Designing a nanobody against a Methylosinus acyl carrier protein

The starting design is a 120-residue nanobody (VHH) set against the helices and loops of its target, an acyl carrier protein from Methylosinus. Every structure and outcome here comes from computation, with no experiment behind it.

Target sequence: MIDLVRQAIDEHGRLSAPARELGVNSDLYELGLTSFAAVRIMLALENAYGVQFPEHMLRRRNFASIGAIVACLRELERKVAA

Starting nanobody: QVQLQESGGGLVQAGGSLRLSCAASGSISSFLSIGWYRQAPGKQRELVAHSYSDGDTYYADSVKGRFTISRDNAKNTVYLQMNSLKPEDTAVYYCNAISLVSSEVLAGYWGQGTQVTVSS

Predicted complex (target, then binder):
Amino acid sequence: MIDLVRQAIDEHGRLSAPARELGVNSDLYELGLTSFAAVRIMLALENAYGVQFPEHMLRRRNFASIGAIVACLRELERKVAA
Amino acid sequence: QVQLQESGGGLVQAGGSLRLSCAASGSISSFLSIGWYRQAPGKQRELVAHSYSDGDTYYADSVKGRFTISRDNAKNTVYLQMNSLKPEDTAVYYCNAISLVSSEVLAGYWGQGTQVTVSS
């Protein structure tokens, strides 16, 4: 899961550093993530995991770090599996 | 309040084409993205395609090369051209737009959906 999130950040995030160099809690917005790029990352992850981010997850803080994104995806995968 | 209205769904034979339209009540140039999801019976709603505000596009792997998203800003309308349709494309197709409503909140807007049925 973390590896796919790092890949989506590299492909769509347009950050100043490669995702492999980021800590799980590194602030992506400080590294140049925009709300536009966050939406691109979200849509790539929806396709990769076959999930949809619900409206309550459409918050800036949910895309602020690799850890935050992974937490959202784990919740969504648990909901699909149930 | 943004309202989205889909049209253009219907019954089509496999290998055929359809063009879906999504008319917005406001300017589509103000959205971060606008595009299409679909939901087949018994399945989770899935991404199909999105058009971004910078003119770039995104397609799900299952539709790349067959579907094309486009927009007409003068009509505040987004189109999905669906070619080489397959029975597995059968679903309700939903228009979705994403906008920034504050520094902390994104908003998603949904249409009512239009049925696409692809017969063999």

Numbering runs sequentially along each chain, not by an antibody scheme. The binder's CDR1 and CDR2 cover the target's helical stretch from S35 to N47, while CDR3 reaches from S35 and V39 to the loop residues L58 and R59 and on to R60. In the framework, binder Y37 hydrogen-bonds to target E46. Each variant mutates the binder and is compared with the baseline, the best design so far.

Variant 1. Problem: H50 in CDR2 rests on target L43, and A107 in CDR3 grazes target E55 and L58. What follows from H to L at position 50 with A to L at 107? Solution: The variant ranks far lower. The model finds no reliable placement, so neither mutation can be singled out.

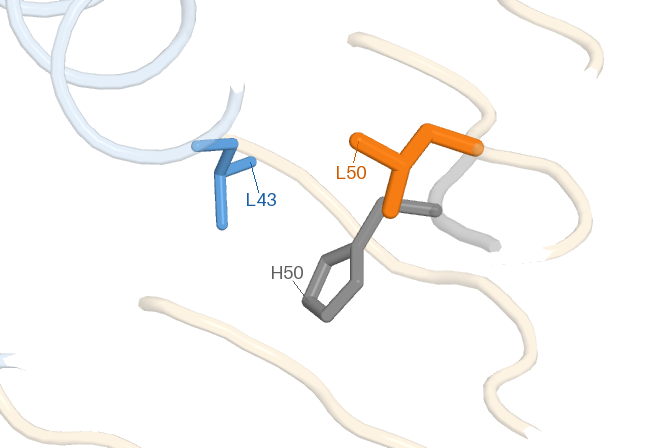
H to L at position 50 beside target L43, with the old side chain gray, the new one orange and target residues blue. Only one of the repeated predictions is pictured each time, with dashes for its possible hydrogen bonds; some don't hold up in repeat predictions, and the text doesn't count them.

Variant 2. Problem: L32 in CDR1 lies against target S35 and V39, and H50 against target L43. How do L to I at position 32 and H to M at 50 fare? Solution: The modelled interface deteriorates, leaving the pose uncertain. Both new residues are hydrophobic, so a greasy side chain alone seems insufficient at one or both sites.

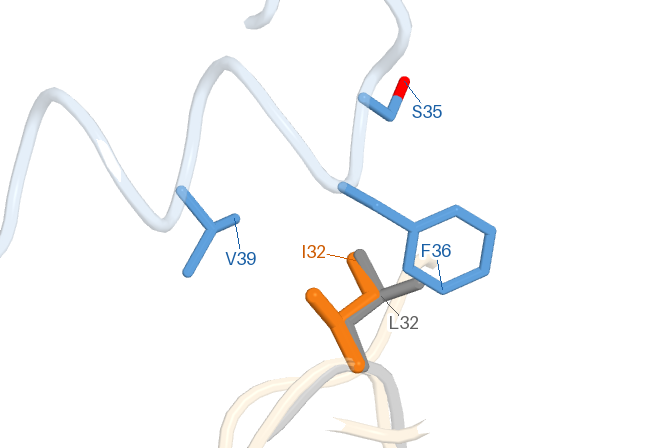
L to I at position 32, with target S35, F36 and V39.

Variant 3. Problem: Y58 in CDR2 touches target H12 and A44 and hydrogen-bonds to N47, while E104 in CDR3 pairs backbones with target R60. What about Y to R at position 58 and E to A at 104? Solution: This pair ranks lower, with no dependable pose. Both mutations make the binder more positive, which may suit an arginine-bearing target surface poorly.

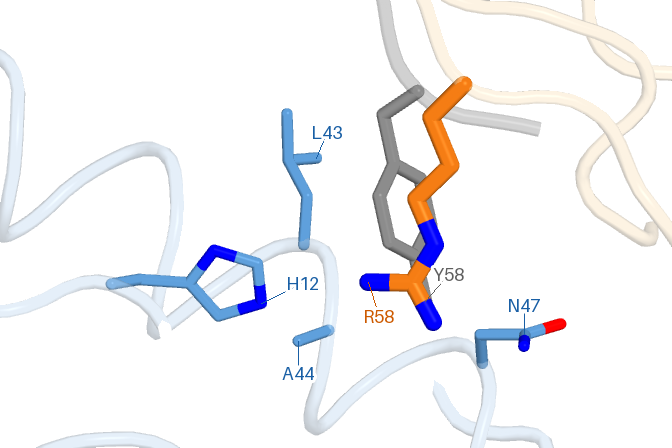
Y to R at position 58, with target H12, L43, A44 and N47.

Variant 4. Problem: S53 in CDR2 only brushes target F36. What does S to Q at position 53 do? Solution: The ranking holds level. The longer glutamine reaches F36, apparently to little benefit.

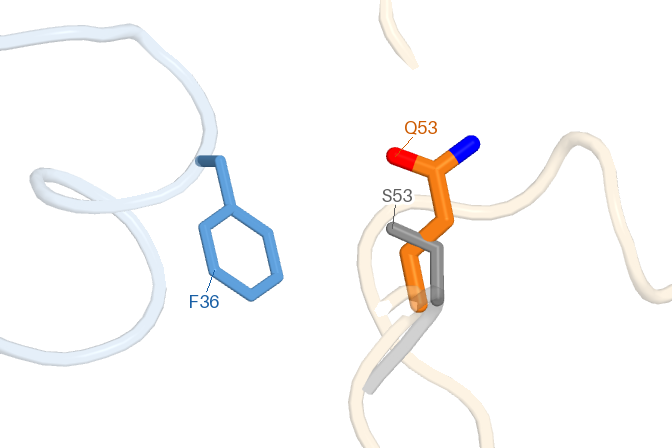
S to Q at position 53, with target F36.

Variant 5. Problem: H50 meets target L43, and L106 in CDR3 contacts target V39 and L58, pairing backbones with the latter. How does the design take H to N at position 50 and L to T at 106? Solution: The modelled interface deteriorates sharply, and no trustworthy pose emerges. Smaller polar residues may cover these hydrophobic spots poorly. H50 is also the common thread with variants 1 and 2, though it never changes alone.

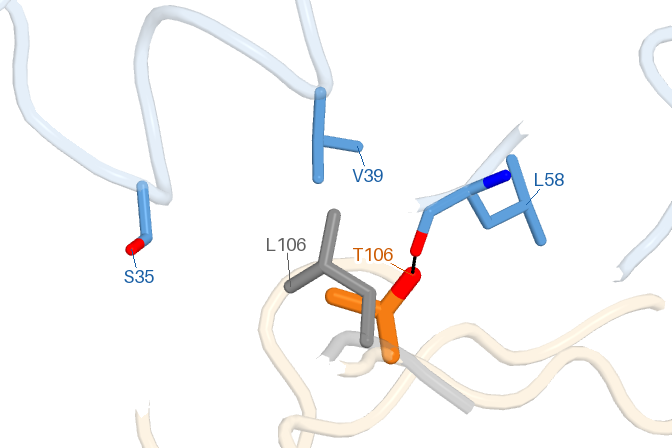
L to T at position 106, with target S35, V39 and L58.

Variant 6. Problem: Y52 in CDR2 spans target F36, R40 and L43. What happens with Y to N at position 52? Solution: Little changes in rank. Asparagine keeps only R40, but binder E104 gains contacts with target R59 and R61, which may offset the loss.

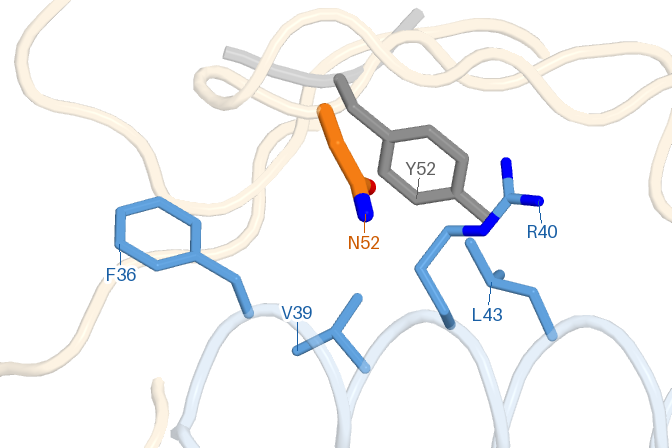
Y to N at position 52, with target F36, V39, R40 and L43.

Variant 7. Problem: T57 in CDR2 has no consistent contact with the target. What comes of T to A at position 57? Solution: The modelled interface improves, and this becomes the baseline. Alanine makes no steady contact either, so the contacts leave the gain unexplained.

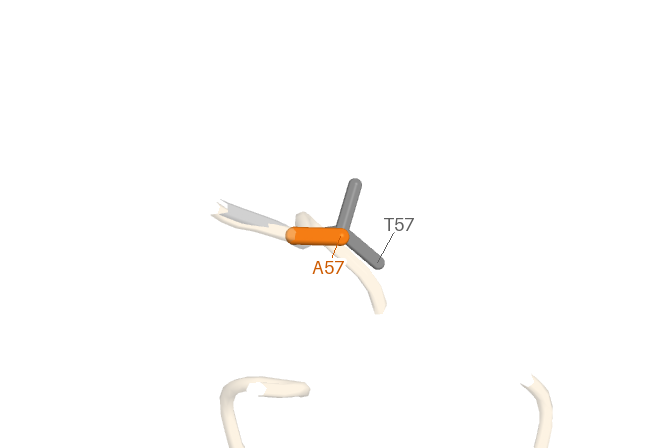
T to A at position 57, with no target residue near enough to draw.

Variant 8. Problem: Y58 touches target H12, A44 and N47, and S103 in CDR3 skims target R60. How do Y to L at position 58 and S to E at 103 compare? Solution: The variant ranks about the same. The leucine meets target L43 and N47 without the tyrosine's hydrogen bond, while the backbone of binder Y59 now bonds to N47, perhaps compensating. The glutamate stays peripheral.

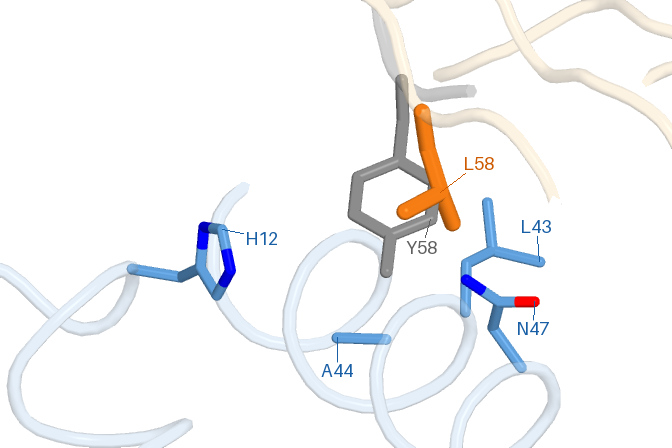
Y to L at position 58, with target H12, L43, A44 and N47.

Variant 9. Problem: Y58 again sits by target H12, A44 and N47, and V105 in CDR3 leans on target R59. What of Y to I at position 58 with V to R at 105? Solution: The variant ranks higher, and both mutations join the baseline. Isoleucine fits against target L43, A44 and N47. Arginine forms a salt bridge with target E55, despite lying near the like-charged R59. Either the hydrophobic fit or the charge pair could account for the gain.

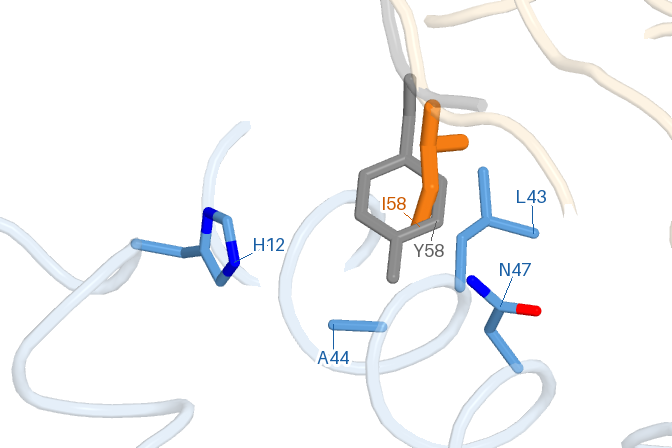
Y to I at position 58, with target H12, L43, A44 and N47.

Variant 10. Problem: Y59 in CDR2 and G108 in CDR3 hydrogen-bond through their backbones to target N47 and E55, respectively. What do Y to N at position 59 and G to M at 108 bring? Solution: The modelled interface improves, so both are kept. The backbone bonds persist, methionine adds contact with target E55 and L58, and binder D61 gains a bond to N47. Filling space that glycine leaves empty plausibly helps, though the two mutations are not separated.

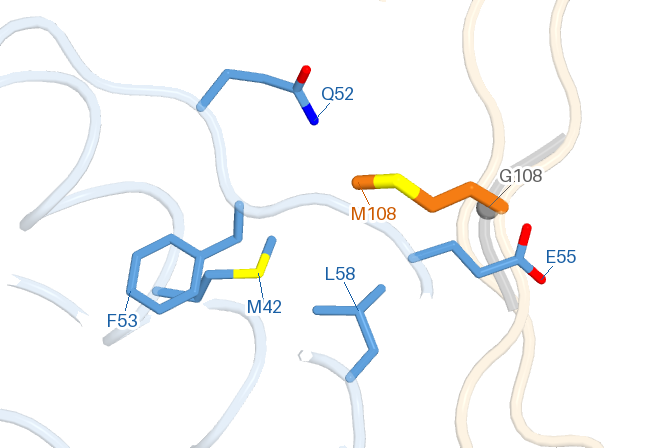
G to M at position 108, with target M42, Q52, F53, E55 and L58.

Variant 11. Problem: S103 skims target R60, and L106 contacts target V39 and L58. What is the effect of S to E at position 103 and L to I at 106? Solution: The rank is essentially unchanged. Isoleucine preserves the leucine's contacts and backbone pairing, as a similar hydrophobic residue might. The glutamate remains marginal, and binder M108 loses its bond to target E55.

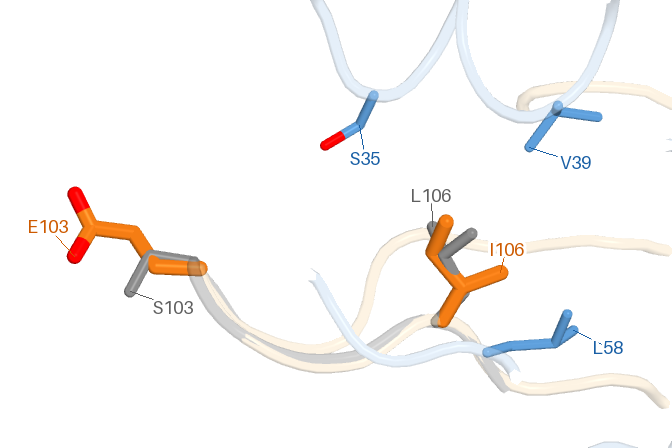
L to I at position 106 and S to E at 103, with target S35, V39 and L58.

Variant 12. Problem: S53 lies just within reach of target F36. How does S to P at position 53 fare? Solution: It ranks alongside the baseline. Proline meets F36 while binder D54 loses it, and the loop appears to tolerate the stiffer residue.

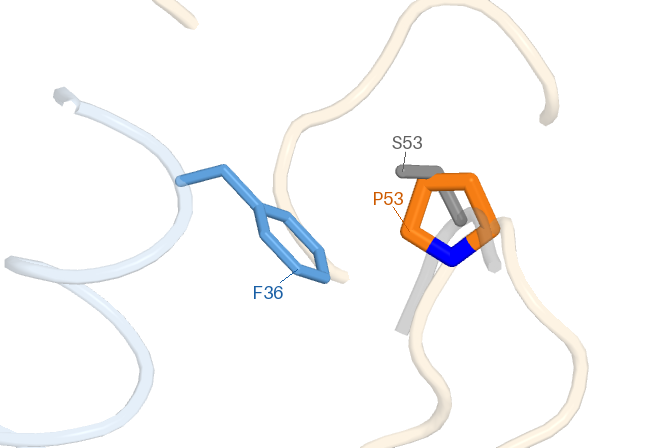
S to P at position 53, with target F36.

Variant 13. Problem: L32 now covers target S35, F36 and V39. What does L to D at position 32 do? Solution: The modelled interface deteriorates. Aspartate still reaches F36 and V39 but loses S35, and its charge probably sits badly against those nonpolar side chains.

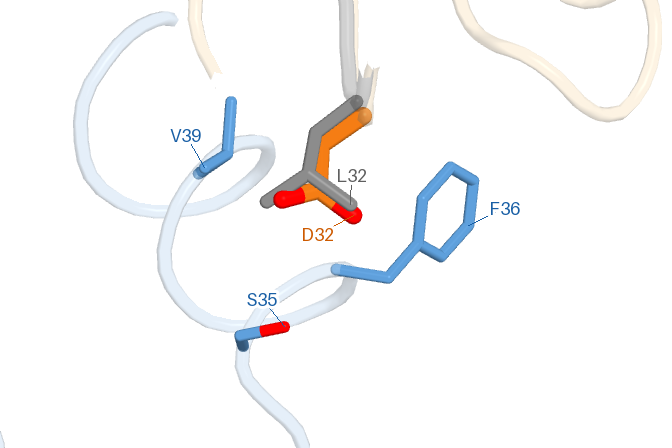
L to D at position 32, with target S35, F36 and V39.

Variant 14. Problem: S53 has only a glancing contact with target F36. What about S to L at position 53? Solution: Rank stays much the same. Leucine touches F36, as glutamine and proline do, suggesting that this position is permissive.

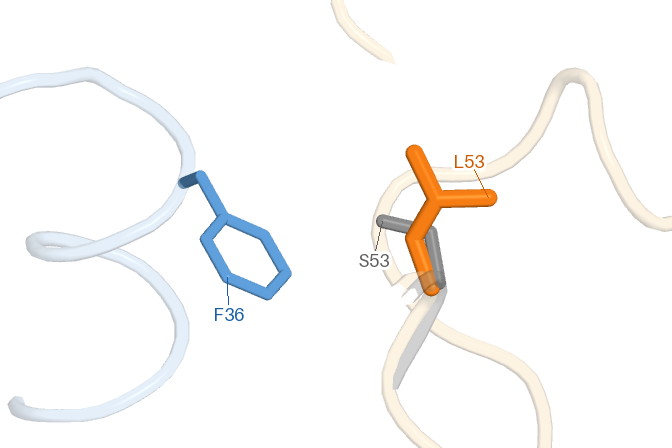
S to L at position 53, with target F36.

Variant 15. Problem: L32 covers target S35, F36 and V39, and Y52 spans target F36, R40 and L43. What follows from L to F at position 32 and Y to L at 52? Solution: The variant ranks lower. Phenylalanine keeps the old contacts, but the new leucine misses L43. Since position 52 tolerates asparagine on an earlier baseline, bulk at 32 is a suspect, though an unproven one.

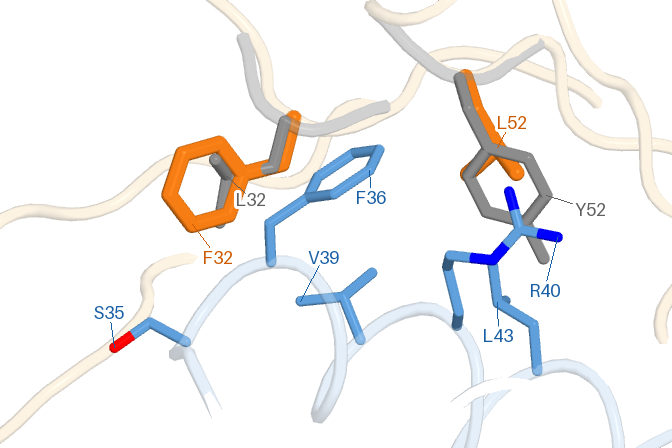
Y to L at position 52 and L to F at 32, with target S35, F36, V39, R40 and L43.

Variant 16. Problem: S33 in CDR1 grazes target V39 and L43. What happens with S to A at position 33? Solution: The modelled interface holds steady. Alanine grazes the same residues, so the hydroxyl seems dispensable.

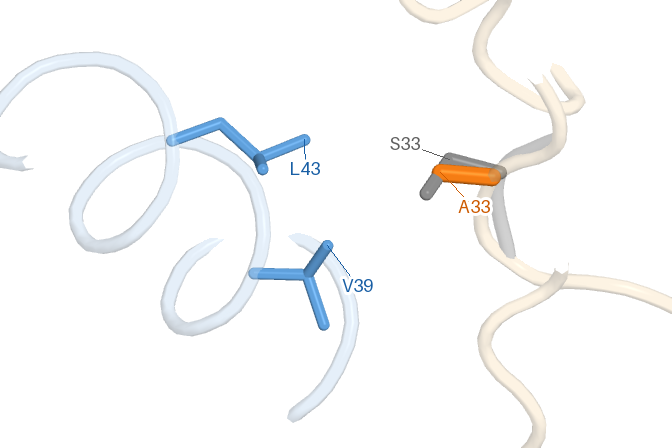
S to A at position 33, with target V39 and L43.

Variant 17. Problem: D54 in CDR2 touches target F36 and forms a salt bridge with R40, while L106 contacts target V39 and L58. How do D to N at position 54 and L to W at 106 fare? Solution: The ranking scarcely moves. Tryptophan keeps the backbone pairing, bonds to the backbone of target S35 and spreads onto A38, R59, R60 and F63. However, the salt bridge goes and binder L32 loses target S35 and V39, so gains and losses may cancel.

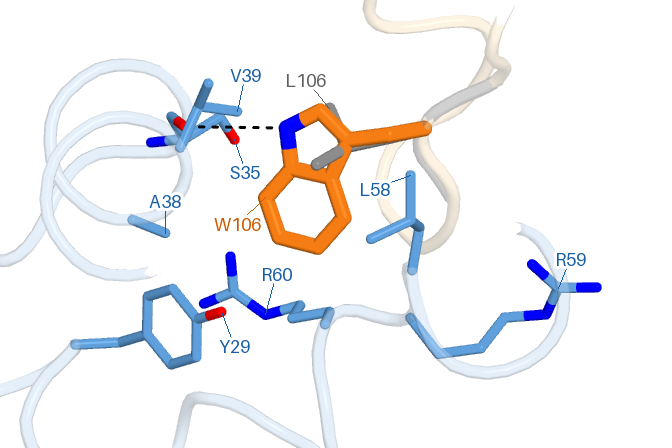
L to W at position 106, with target Y29, S35, A38, V39, L58, R59 and R60.

Variant 18. Problem: L100 in CDR3 rests on target S35, and S103 skims target R60. What comes of L to Q at position 100 and S to E at 103? Solution: The variant ranks higher and becomes the baseline. Glutamine hydrogen-bonds to S35, a natural match for a serine, while the glutamate stays peripheral. The bond is the likelier cause, though neither mutation is tested alone.

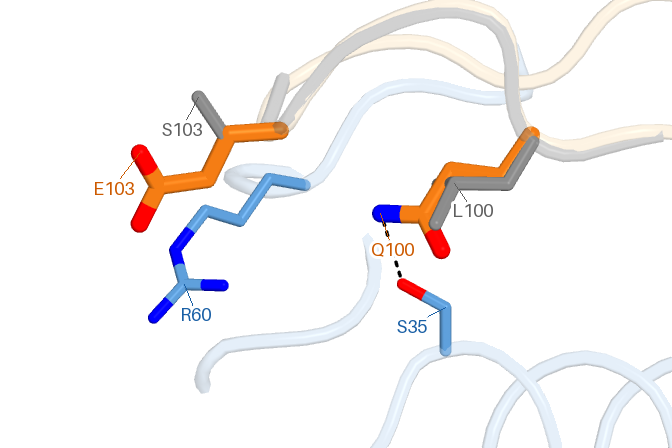
L to Q at position 100 and S to E at 103, with target S35 and R60.

Variant 19. Problem: A107 grazes target E55, and M108 bonds to E55 through its backbone while touching both it and target L58. What do A to Y at position 107 and M to V at 108 do? Solution: The modelled interface deteriorates badly. Both new residues touch E55, but position 108 loses its hydrogen bond and L58. Valine may be too short, or tyrosine may crowd the loop.

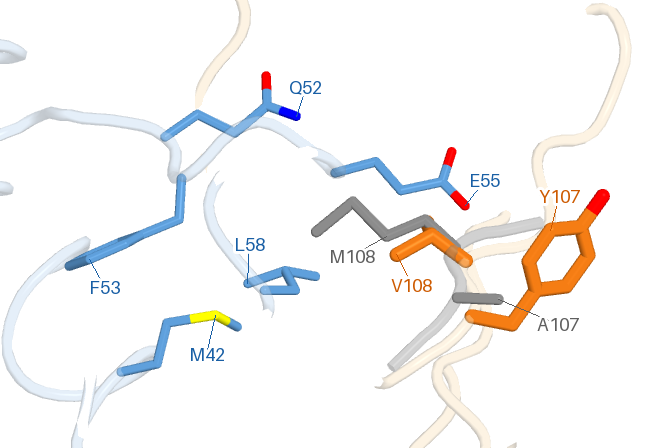
M to V at position 108 and A to Y at 107, with target M42, Q52, F53, E55 and L58.

The best design overall is variant 18, which ranks far higher than the start and has a confidently predicted interface. It carries A57, I58, N59, Q100, E103, R105 and M108.

Final nanobody: QVQLQESGGGLVQAGGSLRLSCAASGSISSFLSIGWYRQAPGKQRELVAHSYSDGDAINADSVKGRFTISRDNAKNTVYLQMNSLKPEDTAVYYCNAISQVSEERLAMYWGQGTQVTVSS

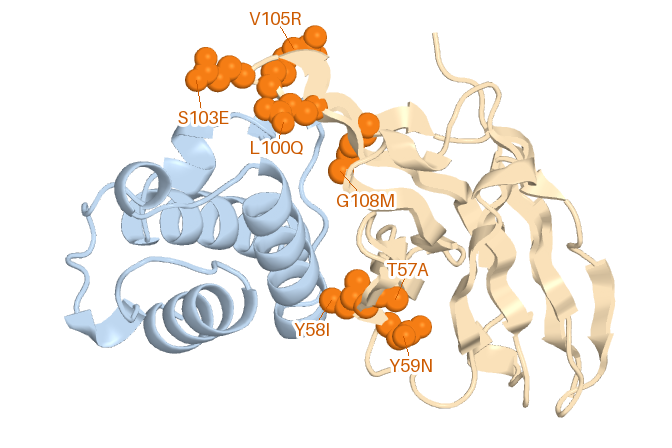
The final complex, with the target pale blue, the binder pale orange and side chains that differ from the start as orange spheres.

For this target, the predictions favor covering the hydrophobic helix face at F36, V39 and L43, with leucine at binder position 32, histidine retained at 50 and isoleucine at 58. Around that patch they favor matched polar partners: binder Q100 for target S35, D54 and D56 for R40, Y37 for E46, and D61 for N47. In CDR3, they favor backbone pairing from positions 104 and 106 to target R60 and L58, arginine at 105 for target E55, and methionine at 108 reaching target L58. Alanine at 57 helps for reasons the contacts do not show, while 33 and 53 tolerate the substitutions tried.

The clearest thing to avoid is aspartate at binder position 32. On the evidence of paired mutations only, the predictions also discourage replacing H50, enlarging A107, shortening M108, and combining arginine at 58 with the loss of E104.